# Design review: a minibinder against an Actinomycetes cyclase/dehydrase

Target sequence: MPTRVLVNTFHVAADPKEVFDHLATPESYVGLSPLVVAVRDVDRSDPDVVRYTSIERFAFGPFRYDNPIAVTLRTDGLAVYGEVRSPGRVRMRYRFDLSPEDGGTRVEDRLELTAPWFLTRFAAGQARRVQLARAGILAERLAVRTG

Starting binder: DDDDDETLTEEEFIRLAEEELGGNPKKVRRFKKIVRKAMRAMKPEDMRQVTYFLLQALAQLADQ

Predicted starting complex, target first:
């Protein structure tokens, strides 16, 4: 039963609505999840769920491989959540919970990962690196800056 | 040592492929070619990414 749960909690210096709007927009994930280079085929026909394809790029020297990843995105109040289906039967349930706190928003980033037994440790390691990277990128993107 | 647990050698990939592909010699040969090609192009800093990519490819071949 190879299920892993990964949680990261961090602060973003922006109003909860601003953070919510960013995370609820599929196109915002380009460069937020470091390997994601494009979002395609955004389907909003169902009012309850946005479905889209995320393109992850793997690069090794001169070689480049673009993998399509199926994503659903749902909202509940200030929460953004859904499912991700990656190649190799790697599946994640993701959830961002947002709450106000001094100076901005507290973000809880929760991932539940399921994968074949030989993949689970490797997928969890990759997922954790993505989770930590996106916290930093999101905080930088949305920090209010008036010059 | 968490970093060592997130990579595999070519030999480890081949043993895993023979196990997971259920004695299908065409699939095993196909995967060996992919592993050799990817690892020839790999730099040390790519080790984890290549490992994860190859394991995803293995899982997909096993599902066919």

All structures and binding outcomes here are predictions from computer-modelled interfaces, not measurements.

## D5P and Q49L

With D5P and Q49L in place, the binder is predicted to bind better than the starting design. In its third helix, Q49 touches target F60, whereas L49 lies against target F58, and leucine plausibly suits these aromatic neighbours better than a polar amide. P5 keeps the backbone hydrogen bond to target R121 and may stiffen the binder's opening loop. Either swap could be responsible, and both enter the baseline.

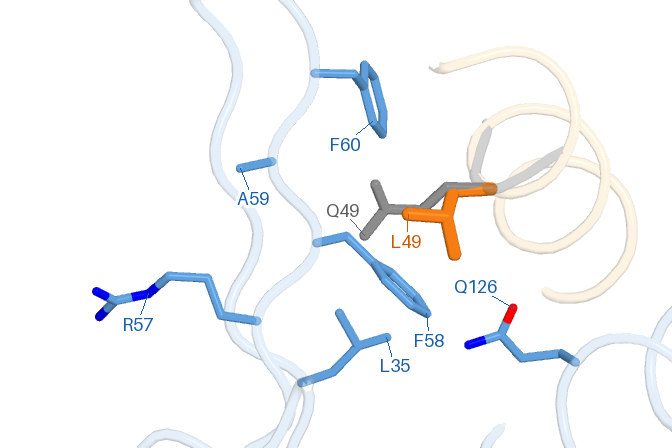
Q49L near target F58 and F60, with the old side chain gray, the new one orange and target residues blue. In every panel, a dashed line is a polar contact in that particular model; the discussion ignores those that don't recur across predictions.

## V50A and Q64E

The V50A and Q64E variant is expected to keep the baseline's affinity. Alanine still reaches target F60 from the third helix, so valine's extra bulk seems unnecessary. The binder's last residue makes no lasting contact in either form. Neither swap is adopted.

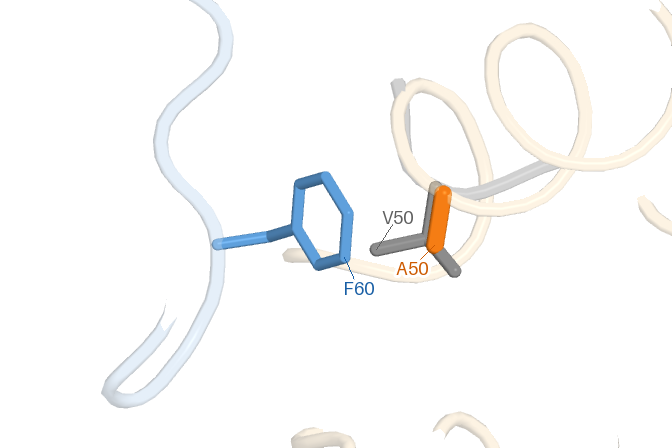
V50A beside target F60.

## E6N and D63E

On this prediction, E6N with D63E would weaken binding. Neutral N6 rests against target F122 and gives up the salt bridge to target R129. Binder E63 pairs with target R89 just as aspartate does. The lost charge pair is a plausible cause, though the swaps are not tested separately.

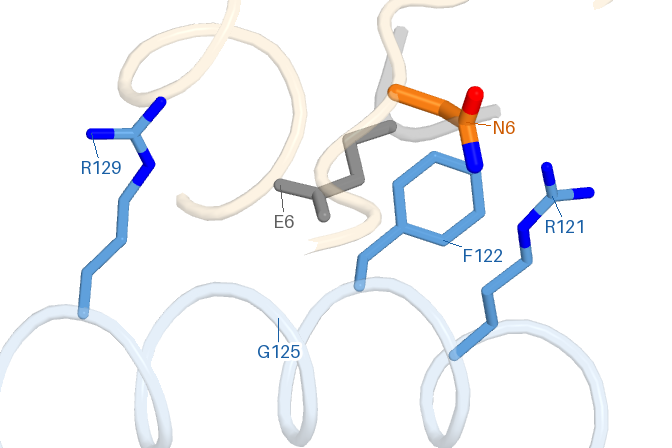
E6N near target F122 and R129.

## L16A and A59K

The modelled interface with L16A and A59K is likely far worse than the baseline's. The variant cannot be placed reliably, so its contacts are unknown. In the baseline, L16 in the first helix covers target W117 and F118, while A59 in the third fits against target G88 and F118. Alanine may leave a gap at the first site, and a long, charged lysine may crowd the second.

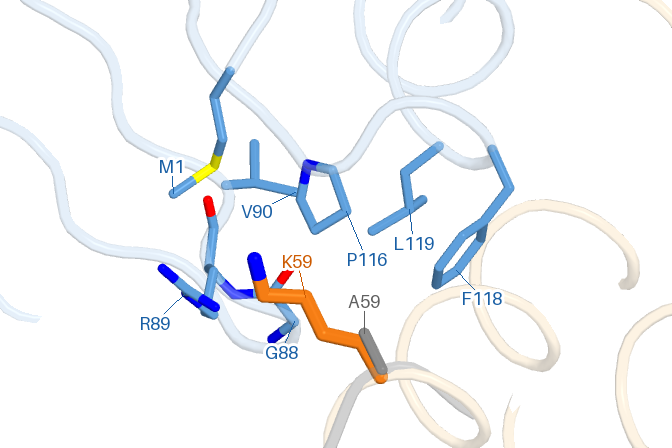
A59K near target G88 and F118, with the variant laid onto the baseline's pose.

## D46E and L61I

The computed binding call for D46E and L61I is essentially no change. Both sit in the binder's third helix, where either acid at 46 touches target F60 and neither residue at 61 engages the target steadily. New contacts from binder A38 to target F60 and binder L49 to target L35 bring no evident benefit, and the baseline stands.

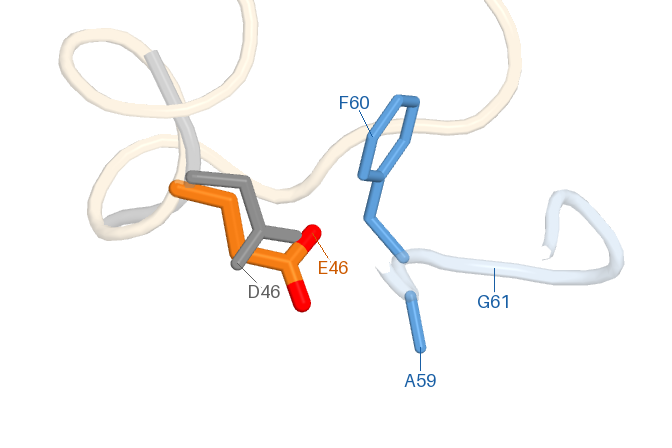
D46E beside target A59, F60 and G61.

## T7E and L8S

If you make T7E and L8S, predicted binding drops sharply. In the baseline's opening loop, L8 leans on target F122 and T7 grazes it, but neither replacement holds a contact. The loop also loses its bonds to target R121 and R129, and binder Y52 leaves target F122. This suggests that hydrophobic contact helps anchor the whole loop.

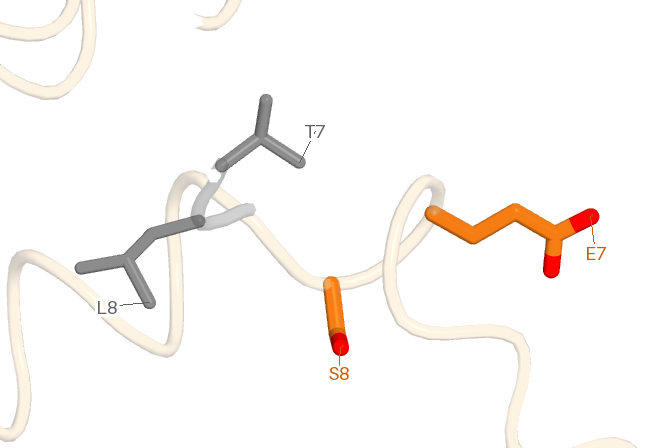
T7E and L8S, with the old binder laid onto the new pose and no target residue close enough to draw.

## L16A and L58I

With L16A and L58I in place, the binder is predicted to bind worse. A16 falls short of target W117 and F118, and binder E20 loses its hydrogen bond to that tryptophan. In the third helix, I58 preserves leucine's contact with target F118. The loss is milder than with L16A and A59K, suggesting that the lysine carries its own cost.

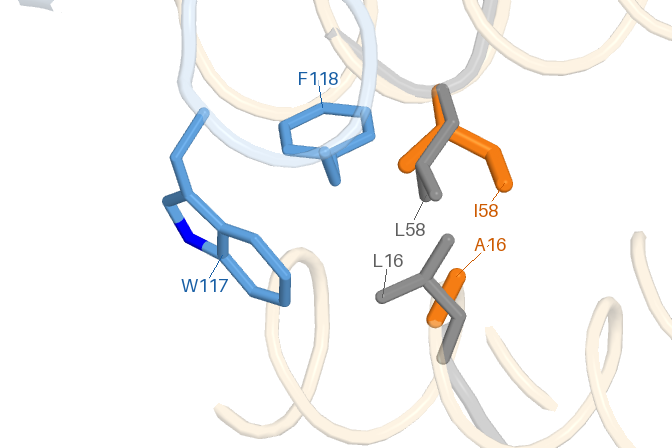
L16A and L58I beside target W117 and F118.

## E6D and L16I

The E6D and L16I variant is expected to roughly match the baseline's affinity. D6 retains the salt bridge to target R129. I16 loses target W117 but keeps target F118, which binder L55 now also touches. Preserving charge and hydrophobic bulk seems sufficient here, and the baseline is unchanged.

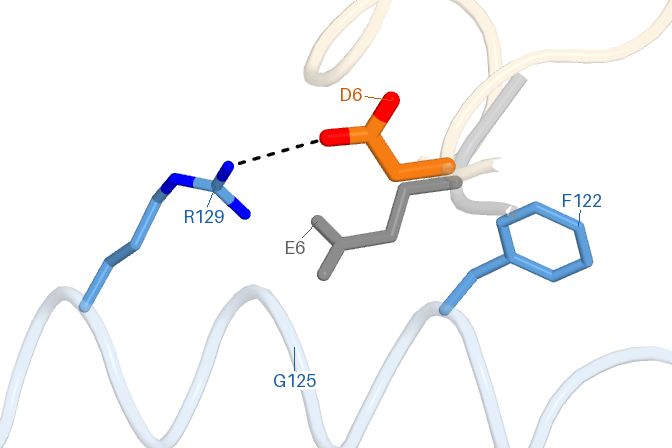
E6D near target F122, G125 and R129.

## Y52H and F53W

On this prediction, Y52H with F53W would make binding much weaker. From the third helix, Y52 spans target F58, L119, F122, A123 and Q126, while the smaller, more polar histidine reaches only the last two. W53 keeps target F58 and Y65 but trades F60 for F63. Binder Q56 also loses its hydrogen bond to the target P87 backbone. Both ring changes may disturb a close fit.

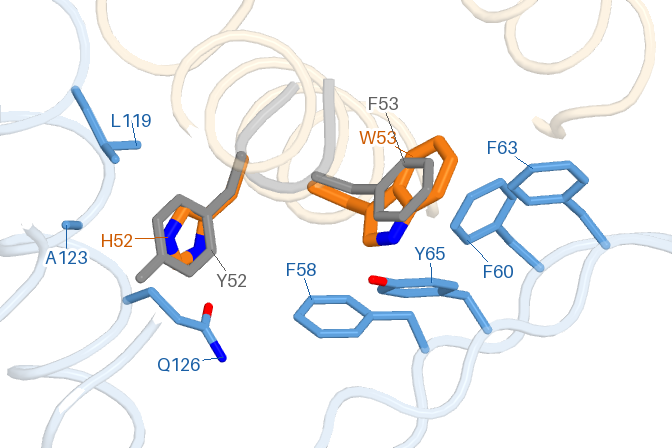
Y52H and F53W among target F58, F60, F63, Y65, L119, A123 and Q126.

## L8Y and R48A

The modelled interface with L8Y and R48A is likely much poorer than the baseline's. Y8 still meets target F122. In the third helix, A48 removes a positive charge near target R129, but also most of the contact with it. That packing may outweigh the repulsion, or tyrosine may fit poorly. The contacts do not explain so large a loss.

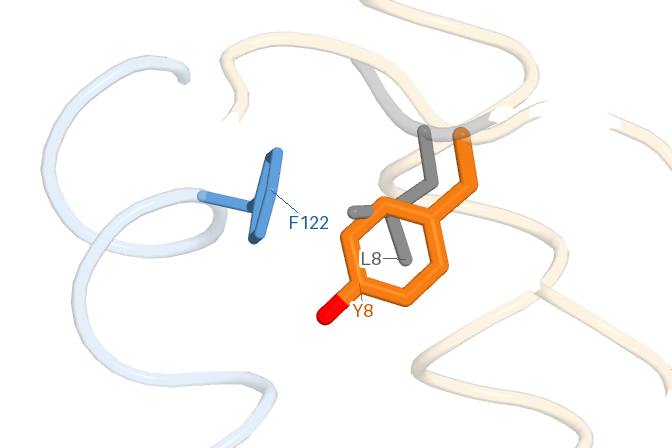
L8Y beside target F122.

## T7M and E20Y

The computed call for T7M and E20Y is a large loss. Locally, little seems amiss: M7 brushes target F122 as threonine does, and Y20 in the first helix keeps the hydrogen bond to target W117 while lying against it and F118. However, the opening loop loses its bonds to target R121 and R129, a possible cause that cannot be assigned to either swap.

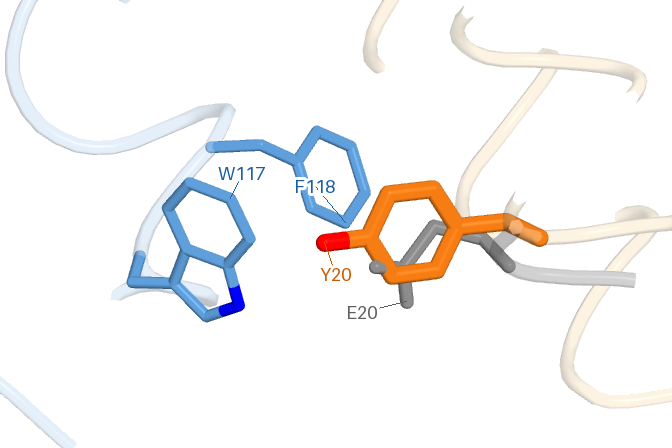
E20Y beside target W117 and F118.

## E6D and V50A

If you make E6D and V50A, predicted binding stays about level. The shorter side chains keep their respective target partners, R129 and F60. Binder D46 adds a hydrogen bond to the target G61 backbone without evident gain, so the baseline stays.

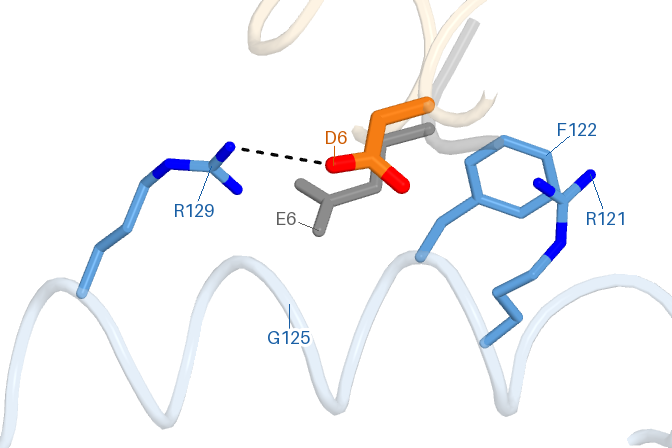
E6D near target R121, F122 and R129.

## A38I and V50A

With A38I and V50A in place, the binder is predicted to bind better. A38 in the second helix has no stable contact, whereas isoleucine reaches target F60 and F63. A50 stays against target F60, and hydrogen bonds appear from binder D46 to target G61 and binder R48 to target Q126. Since both earlier V50A variants are neutral, added hydrophobic reach at 38 is the likelier explanation, though A38I is not tested alone. Both swaps join the baseline.

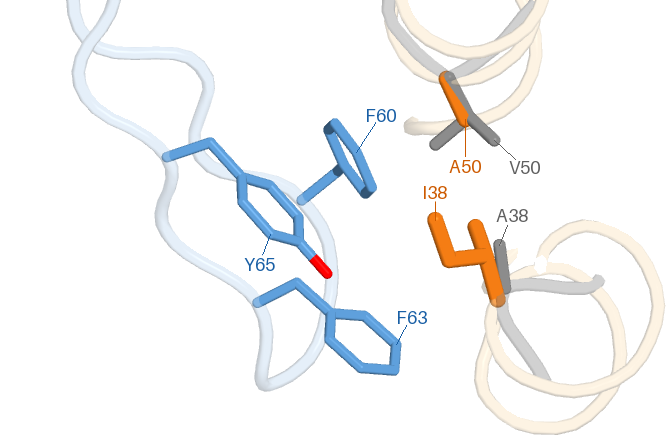
A38I and V50A near target F60, F63 and Y65.

## L8W and Y52V

The L8W and Y52V variant is expected to suffer a large loss of affinity. V52 keeps only target F122 from tyrosine's broad footprint. W8 also stays on that ring, but the salt bridge from binder E6 to target R129 disappears. Valine probably underfills its site, and tryptophan may displace the loop.

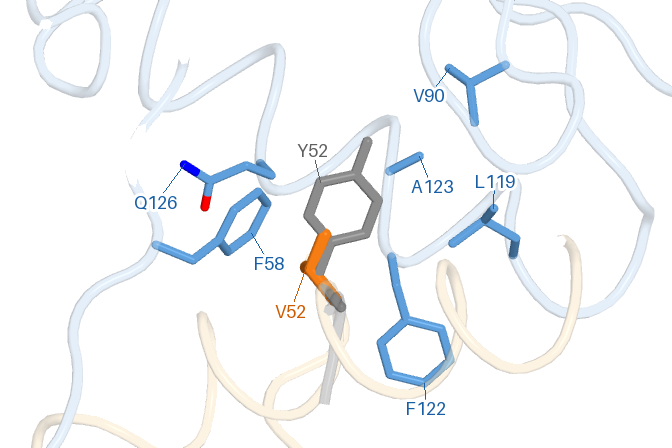
Y52V among target F58, L119, F122, A123 and Q126.

## E6D and Q56M

On this prediction, E6D with Q56M would weaken binding. In the third helix, methionine touches target F58 and L119 but cannot replace glutamine's hydrogen bond to the target P87 backbone. E6D is tolerated in earlier variants, which points toward that missing bond, although D6 here switches from target R129 to R121.

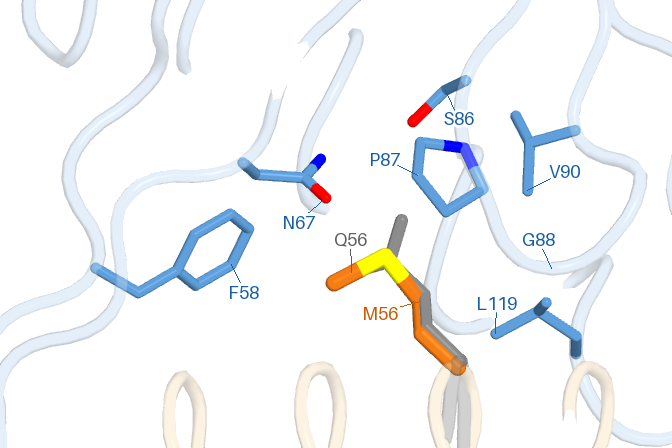
Q56M near target F58, P87 and L119.

## Y52H and L55A

The modelled interface with Y52H and L55A is likely far worse than the baseline's. Both third-helix positions lose target L119 while keeping their other partners, and binder R48 lets go of target Q126 and R129. Shrinking two neighbouring side chains plausibly leaves the target's hydrophobic helix face poorly covered.

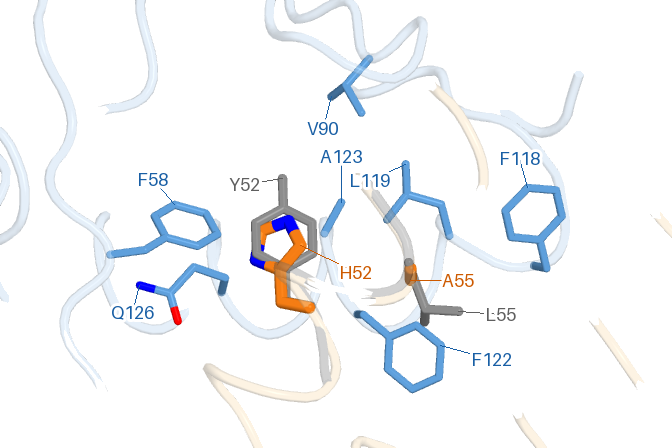
Y52H and L55A near target F58, L119 and F122.

## D46Q and M47R

The computed call for D46Q and M47R is a gain. Q46 stays against target F60 and shifts its hydrogen bond from the backbone of target G61 to that of A59. Binder A41 now touches target F60 and forms a backbone hydrogen bond with G61, although other contacts lapse, including binder I38 with target F63. Position 47 has no steady partner before or after. A better fit around this target segment, or the more positive charge, may help. Both swaps are kept.

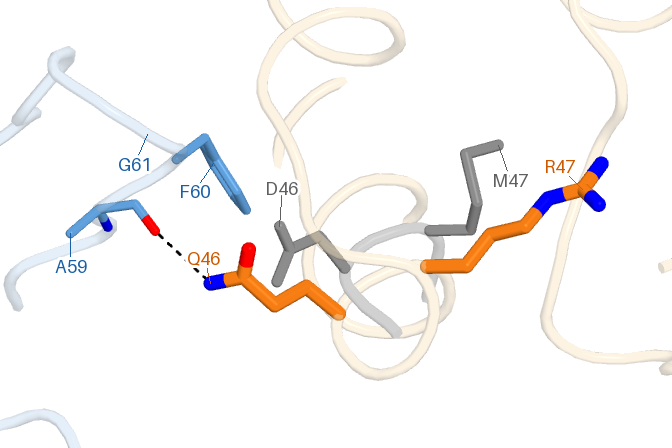
D46Q and M47R near target A59, F60 and G61.

## D5P, A38I, D46Q, M47R, Q49L and V50A together

The best design carries these six swaps. Its interface is modelled with confidence, and it is predicted to bind far better than the starting design.

Final binder: DDDDPETLTEEEFIRLAEEELGGNPKKVRRFKKIVRKIMRAMKPEQRRLATYFLLQALAQLADQ

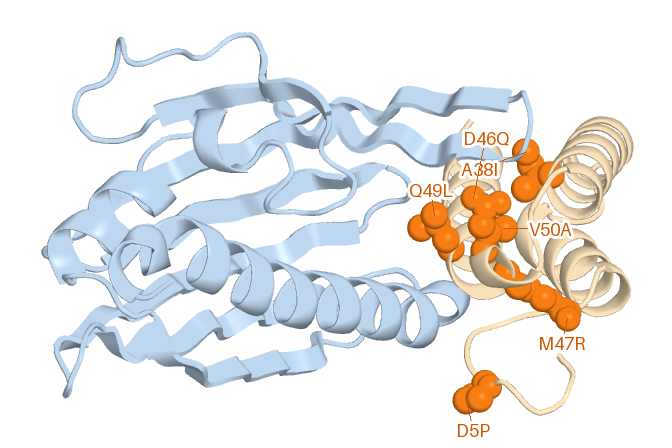
The final complex, with the target pale blue, the binder pale orange and side chains that differ from the start as orange spheres.

## What the predictions favor

The predictions favor hydrophobic coverage of two target surfaces. The aromatic strand residues F58, F60, F63 and Y65 are met by binder I38, A41, L49 and F53, with alanine sufficient at 50. The target helix bearing W117, F118, L119 and F122 favors substantial aliphatic side chains at binder positions 8, 16 and 55, and probably a small one at 59. Binder Y52 bridges both surfaces.

Around this core, the favored designs keep an acid at binder position 6 for target R129 and at 63 for target R89. Binder E20 hydrogen-bonds to target W117, and binder Q46 and Q56 to the target backbone.

The predictions argue against shrinking binder Y52, cutting L16 or L55 to alanine, replacing L8 with serine or a large aromatic, and removing the charge at 6 or the amide at 56. A59K, R48A and E20Y also warrant caution. All of these swaps come in pairs, so their individual costs remain inferences.